Biochemist: The target is a DUF2384 domain-containing protein from a Saprospiraceae bacterium, possibly just one domain of it, and the binder is an 84-residue helical miniprotein.

Target: MVSNKQLIAAVEDQDVMRLVDIARKGLLYSTFEVLASYLAFTQNEWSHFLNTTVRTLQRYKKDKKPLPQPISERIIQIQMIYQLGLDVFDDQASFDQWLNMKSIALGGRKPKDLLDSSFGIEVVKDELNRIEYGLFA

Starting binder: MLEEFIFELEEVKDVKNSKEFDEKMEAMFLAVREIAKGVKDKKIKTRLRIILSDIYSLLKNRNFEDQIDLLHEIAKRFAEIRRE

The predicted pose of the binder on its target:
Amino acid sequence: MVSNKQLIAAVEDQDVMRLVDIARKGLLYSTFEVLASYLAFTQNEWSHFLNTTVRTLQRYKKDKKPLPQPISERIIQIQMIYQLGLDVFDDQASFDQWLNMKSIALGGRKPKDLLDSSFGIEVVKDELNRIEYGLFA
Amino acid sequence: MLEEFIFELEEVKDVKNSKEFDEKMEAMFLAVREIAKGVKDKKIKTRLRIILSDIYSLLKNRNFEDQIDLLHEIAKRFAEIRRE
């Protein structure tokens, strides 16, 4: 089973094949819980990102079995986006503020509201890269 | 310096010619980009880069219907950098 430290290291190293294997085996709720403690999202927001309910998440916590692959993949995607955002903004408060701002580049949507979809996550990732690199290259 | 951009955003609201509007916004983009290159404070630099992304998106979106609201949002972002 993969610890939070091992998960974060795989994300930092962009070890895509290891992340595929981790998602297929499924994350333990305890690993997700540690990861979520570093991120400024509520339980309700997490349930939205993961396309589930707070009740269902509590059941996974109680049952202590691996989270389903789609949920585990989305958790990894959110971690990858958050890590990129912290690199772009240098501090969590600035990135959290940006996540909550309506963005012209995102068609008037908040970046946070796009995190429930793989397409939305890609749009947010592209905008973060444009902010950091694309408009100045 | 940033007050000049806020003033220009107010003036551009009255521009009726879309070519003139685009030219003014492109000039603003280039000026802000040069300022952002010289800024050392990462927080201010990132906020300027967000403004550049917004101006770029405005120029790529040829829909004039929402331009006044978009200009207000850009002006607010400049005002938020008030220490600069």
């Amino acid at each position: 089973m993969v610890s939070n430290k091992q998960l974060i290291a795989a994300v930092e190293d962009q070890d895509v094949m290891r992340l595929v294997d981790i998602a297929r085996k499924g994350l333990l709720y305890s690993t997700f819980e540690v990861l979520a403690s570093y991120l400024a999202f509520t339980q309700n927001e997490w349930s939205h990102f993961l396309n589930t309910t707070v009740r269902t998440l509590q059941r996974y916590k109680k049952d202590k079995k691996p989270l389903p692959q789609p949920i585990s993949e989305r958790i990894i995607q959110i971690q990858m986006i958050y890590q990129l955002g912290l690199d772009v903004f240098d501090d969590q408060a600035s990135f959290d503020q940006w996540l909550n701002m309506k963005s012209i580049a995102l068609g008037g949507r908040k970046p946070k509201d796009l995190l429930d979809s793989s397409f939305g996550i890609e749009v947010v990732k592209d905008e973060l890269n444009r902010i950091e690199y694309g408009l100045f290259a | 310096m940033l007050e000049e951009f806020i003033f220009e955003l107010e003036e551009v609201k009255d521009v009726k010619n879309s070519k003139e509007f685009d030219e003014k916004m492109e000039a603003m983009f280039l000026a802000v980009r040069e300022i952002a290159k010289g800024v050392k404070d990462k927080k201010i630099k990132t906020r300027l880069r967000i403004i550049l992304s917004d101006i770029y998106s405005l120029l790529k979106n040829r829909n004039f219907e929402d331009q006044i609201d978009l200009l207000h949002e850009i002006a607010k972002r400049f005002a938020e950098i008030r220490r600069e």

What is the site like?

Structural biologist: It spans helices and loops toward the target's C-terminus, from Phe89 to Ala105 and from Glu127 to Ala137, mixing hydrophobic and charged side chains. All structures and binding outcomes here are computed, not measured. The starting binder has no reliably predicted position on the target. Each trial edits the parent, the best design so far.

Biochemist: What's the verdict on binder Ile50 to Phe, in helix 3?

Structural biologist: Unfavourable, with weaker predicted binding. Neither version docks convincingly, so no contacts explain the drop.

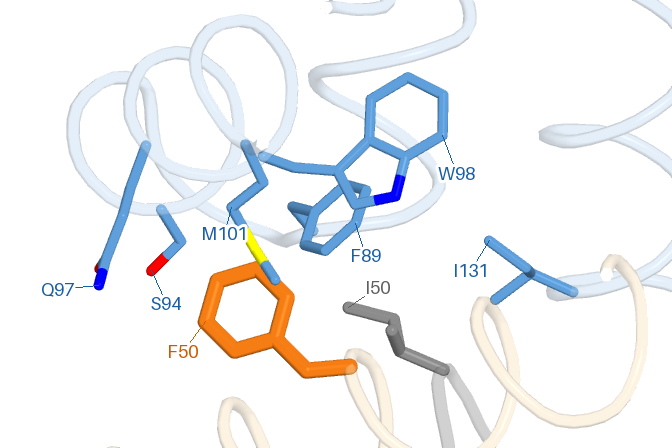
Ile50 to Phe with target residues including Phe89, Trp98 and Met101; close-ups show the old side chain gray, the new one orange and target residues blue. The close-ups each come from a single predicted structure, whose polar contacts are dashed; the text goes by what most predictions agree on, which may be fewer bonds.

Biochemist: Would you expect Tyr56 to Trp, in the same helix, to help the binder engage?

Structural biologist: No, predicted engagement is about the same. The larger aromatic ring leaves the binder's placement unresolved.

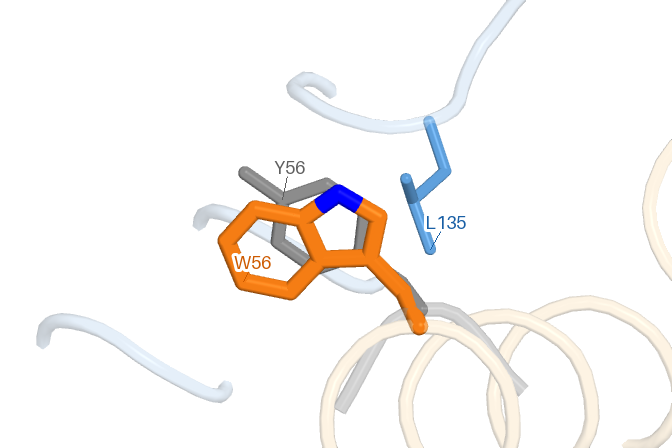
Tyr56 to Trp, with target Leu135.

Biochemist: Does Leu52 to Trp, also in helix 3, make it a weaker binder?

Structural biologist: No, modelled binding is essentially unchanged. Again, extra hydrophobic bulk produces no dependable pose.

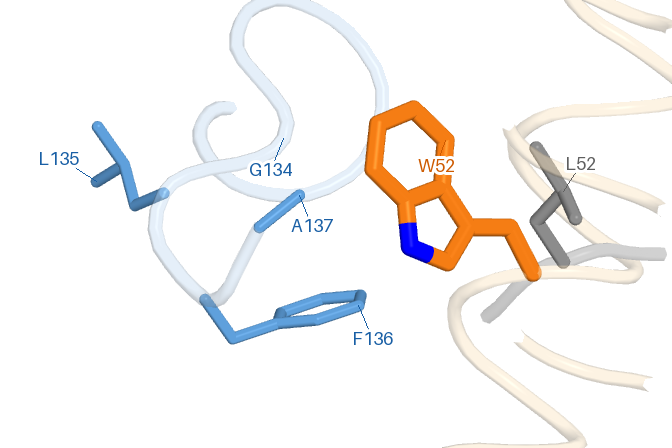
Leu52 to Trp, with target Gly134 through Ala137.

Biochemist: Is Ala36 to Tyr, in helix 2, a neutral edit?

Structural biologist: No, it's predicted to be detrimental. A methyl gives way to a phenolic ring, but both poses are too uncertain to show why that hurts.

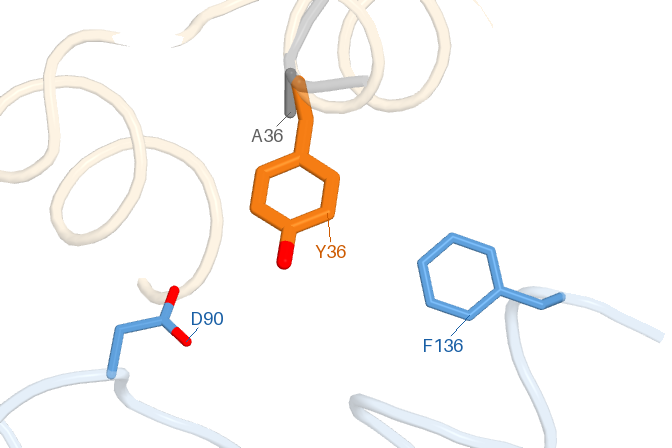
Ala36 to Tyr, with target Asp90 and Phe136 and the old binder laid onto the new pose.

Biochemist: Which direction does binding move with Ala36 to Lys?

Structural biologist: Downward, in the prediction. The long, positive side chain yields no trustworthy interface either.

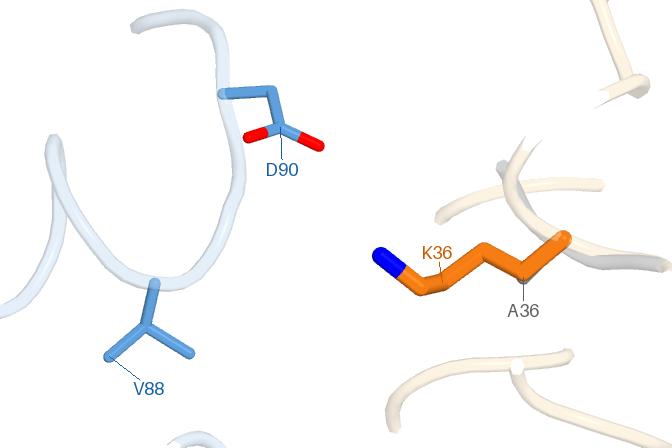
Ala36 to Lys, with target Val88 and Asp90 and the old binder laid onto the new pose.

Biochemist: What would you expect Thr46 to Tyr, in helix 3, to do to binding strength?

Structural biologist: Probably weaken it. This keeps a hydroxyl on a much larger side chain, and the binder still has no clear placement.

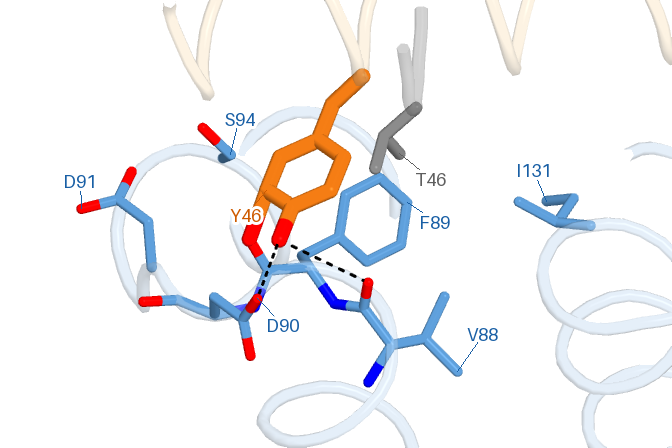
Thr46 to Tyr, with target residues including Phe89, Ser94 and Ile131.

Biochemist: What's the verdict on Arg49 to Phe, a turn further along?

Structural biologist: Unfavourable: computed binding falls. A ring replaces a flexible, charged chain, with no reliable contacts before or after.

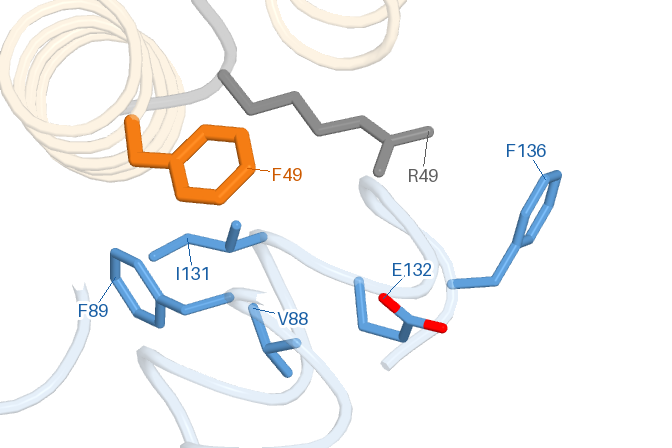
Arg49 to Phe, with target residues including Phe89, Ile131 and Phe136.

Biochemist: Would you expect Ala36 to Phe to help?

Structural biologist: No, it's predicted to hinder engagement, and docking stays uncertain. Tyr, Lys and Phe all fare worse than Ala, so this position may prefer something small.

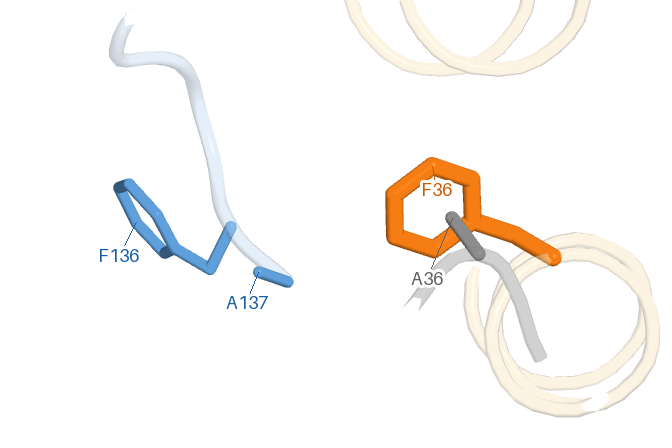
Ala36 to Phe, with target Phe136 and Ala137.

Biochemist: Does Thr46 to Val weaken the binder?

Structural biologist: No, it's predicted to strengthen binding. A credible pose now appears, with Val46 against the target's Phe89 and Ile131. Valine has nearly threonine's shape, with a methyl replacing the hydroxyl, so it probably suits these hydrophobic neighbours without needing more room. The parent now carries Val46.

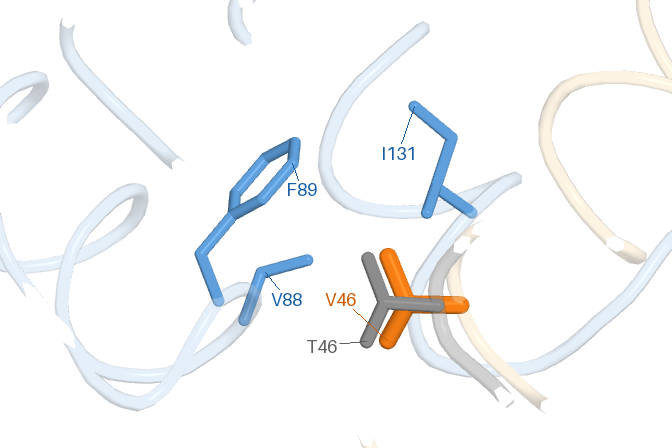
Thr46 to Val, with target Val88, Phe89 and Ile131.

Biochemist: Is Val46 to Met neutral for binding?

Structural biologist: No, it's strongly detrimental in the model. Valine's packing against target Phe89 and Ile131 goes, along with any dependable pose. Methionine is hydrophobic too, but longer and more flexible. Taken with Thr and Tyr, that suggests this spot needs a side chain both compact and nonpolar.

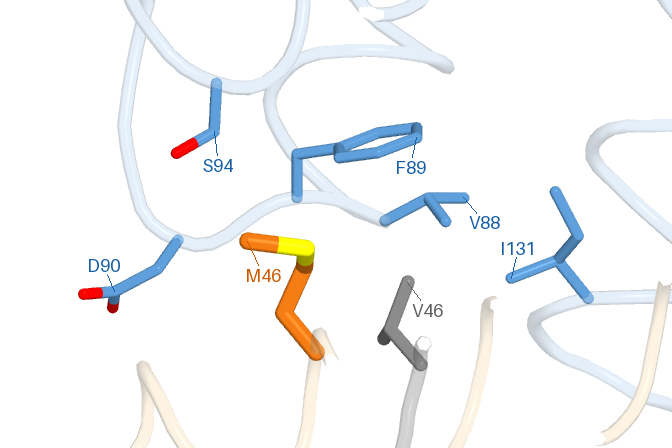
Val46 to Met, with target residues including Phe89, Ser94 and Ile131.

Biochemist: Which way does binding move with Ser53 to Ala, in helix 3?

Structural biologist: Sharply downward, by prediction. Ser53 hydrogen bonds to the target's Glu127. Alanine lacks the hydroxyl, and the docking becomes uncertain. So small an edit points to that bond as an anchor.

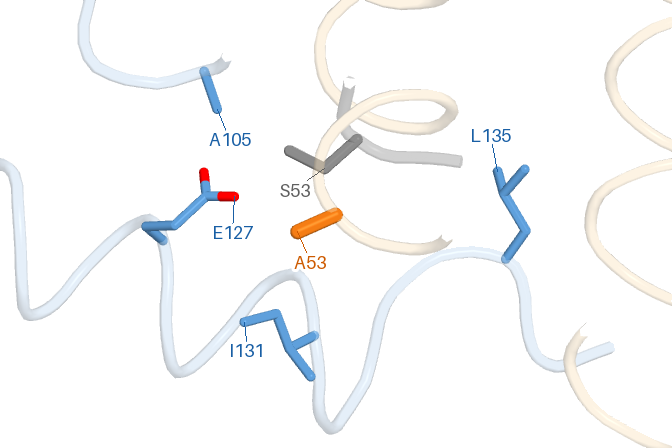
Ser53 to Ala, with target residues including Glu127 and Ile131.

Biochemist: What should Asp54 to Leu, next door, do to binding strength?

Structural biologist: Weaken it greatly, the model says. Asp54 rests against the target's Ile104, and with leucine the binder loses its defined placement. That contact doesn't explain the result, since leucine would ordinarily suit an isoleucine neighbour. Perhaps the carboxylate suits the loop's backbone.

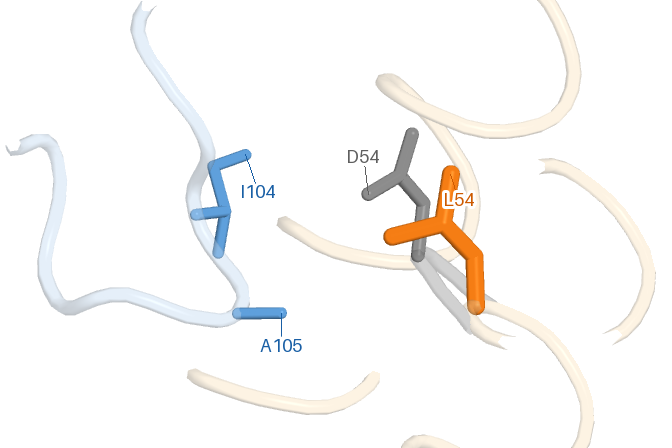
Asp54 to Leu, with target Ile104 and Ala105.

Biochemist: And the verdict on Ser57 to Lys, further along helix 3?

Structural biologist: Very unfavourable, with much weaker predicted binding. Ser57 also sits against target Ile104, and no convincing pose survives the edit. A long, charged side chain may not fit so close to that loop.

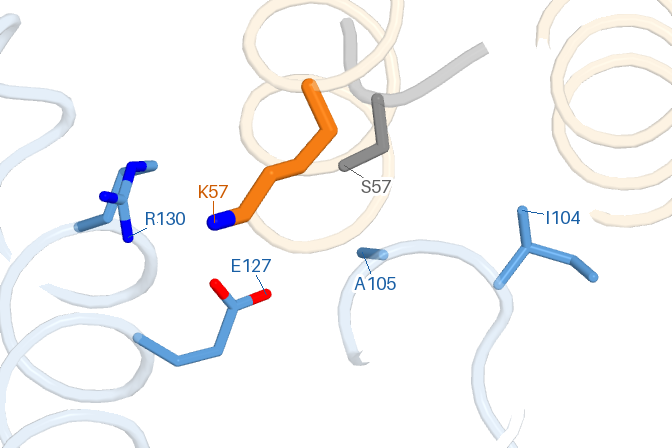
Ser57 to Lys, with target Ile104, Ala105, Glu127 and Arg130.

Biochemist: Would you expect Arg49 to Ile to help engagement?

Structural biologist: Yes, it's predicted to help a great deal. Arg49 lies against the target's Ile131 and Gly134 and hydrogen bonds to the Glu132 backbone. Ile49 gives up that bond and nestles against Ile131 and Phe136, and the pose shifts. Binder Lys42 trades salt bridges with target Asp90 and Glu132 for one with Asp91. Binder Lys43 gains packing and a backbone hydrogen bond with target Gln97, while binder Ile50 leaves target Phe89.

A branched aliphatic side chain plausibly fits this hydrophobic patch better, though the rearrangement may contribute. Phe fared worse here, so shape may matter, but that was in a parent lacking Val46. Ile49 is carried forward.

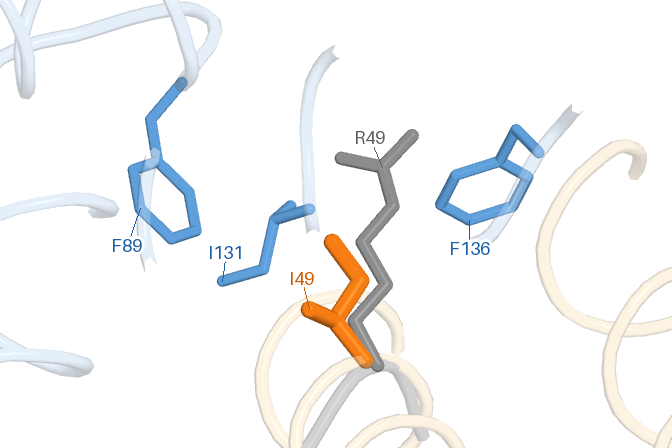
Arg49 to Ile, with target Phe89, Ile131 and Phe136 and the old binder laid onto the new pose.

Biochemist: Does Tyr56 to Arg make it a weaker binder?

Structural biologist: Yes, far weaker in the prediction. Tyr56 lies against the target's Arg130 and Leu135. Arginine loses that packing and puts a positive charge near Arg130, so repulsion probably adds to the cost. Binder Lys43 also stops packing against target Gln97. Trp made little difference here, which fits an aromatic preference, although that parent had no settled pose.

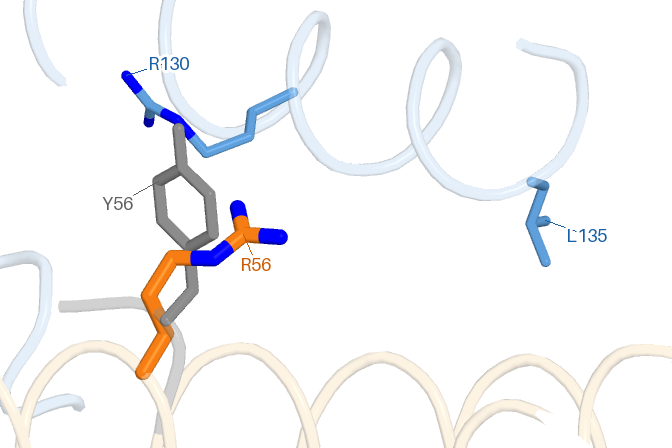
Tyr56 to Arg, with target Arg130 and Leu135.

Biochemist: Is Lys43 to His, in helix 3, a neutral edit?

Structural biologist: No, it's predicted to be beneficial. Like lysine, His43 packs against the target's Gln97 and makes the backbone hydrogen bond, but it adds another hydrogen bond to that residue. Imidazole can donate or accept, which suits a glutamine amide. That gain apparently outweighs losses elsewhere: binder Glu73 leaves target Ile104, and binder Arg77 loses its hydrogen bond to the target's Lys102 backbone. His43 is kept.

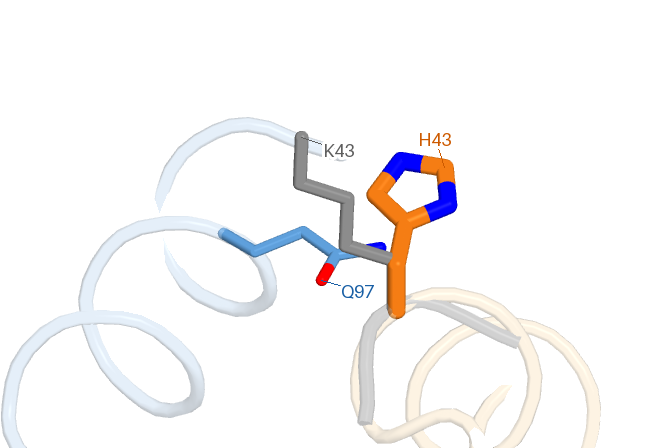
Lys43 to His, with target Gln97.

Biochemist: Which design comes out best overall?

Structural biologist: The one combining Thr46 to Val, Arg49 to Ile and Lys43 to His. It's predicted to bind far better than the start, with a well-defined interface.

Final binder: MLEEFIFELEEVKDVKNSKEFDEKMEAMFLAVREIAKGVKDKHIKVRLIIILSDIYSLLKNRNFEDQIDLLHEIAKRFAEIRRE

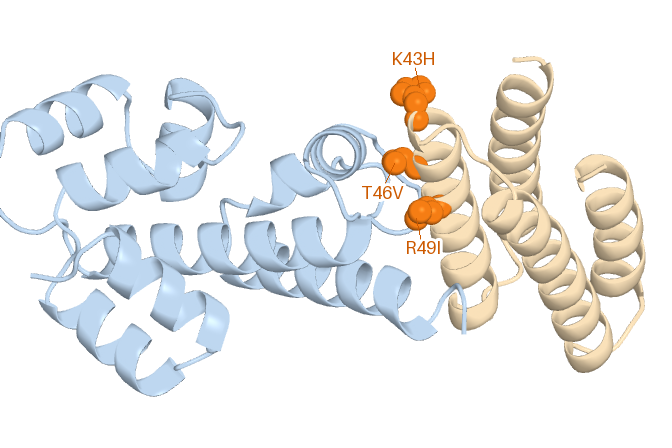
The whole final complex, with the target pale blue, the binder pale orange and side chains that differ from the start as orange spheres.

Biochemist: So what does this target want from a binder?

Structural biologist: The predictions favour a hydrophobic face on helix 3, with polar anchors around it. In the final model, compact Val46 meets the target's Phe89, Ser94, Gln97 and Trp98. Ile49 meets Ile131 and Phe136, and Ile50 meets Trp98, Met101 and Ser103. The aromatic ring of Tyr56 covers Arg130 and Leu135.

For anchors, they favour histidine at binder position 43 for target Gln97, and a serine hydroxyl at 53 for Glu127. Binder Asp54 hydrogen bonds to the backbone of target Ile104 and Ala105, which may be why leucine substitutes poorly. Small Ser57 sits against target Ala105, and binder Lys42 pairs with target Asp91.

Around that core, binder Arg33, Ala36, Lys37 and Leu52 surround the target's Phe136, Phe29 touches its Leu135, and Leu70 and Ile74 on helix 4 touch its Ile104. Of these binder positions, only 36 and 52 are tested.

The predictions argue against long or bulky side chains at binder position 46, losing the polar groups at 53 and 54, lysine at 57, and positive charge at 56, beside target Arg130. They also disfavour enlarging Ala36 or putting Phe at 49 or 50, though that evidence comes from designs whose placement is uncertain.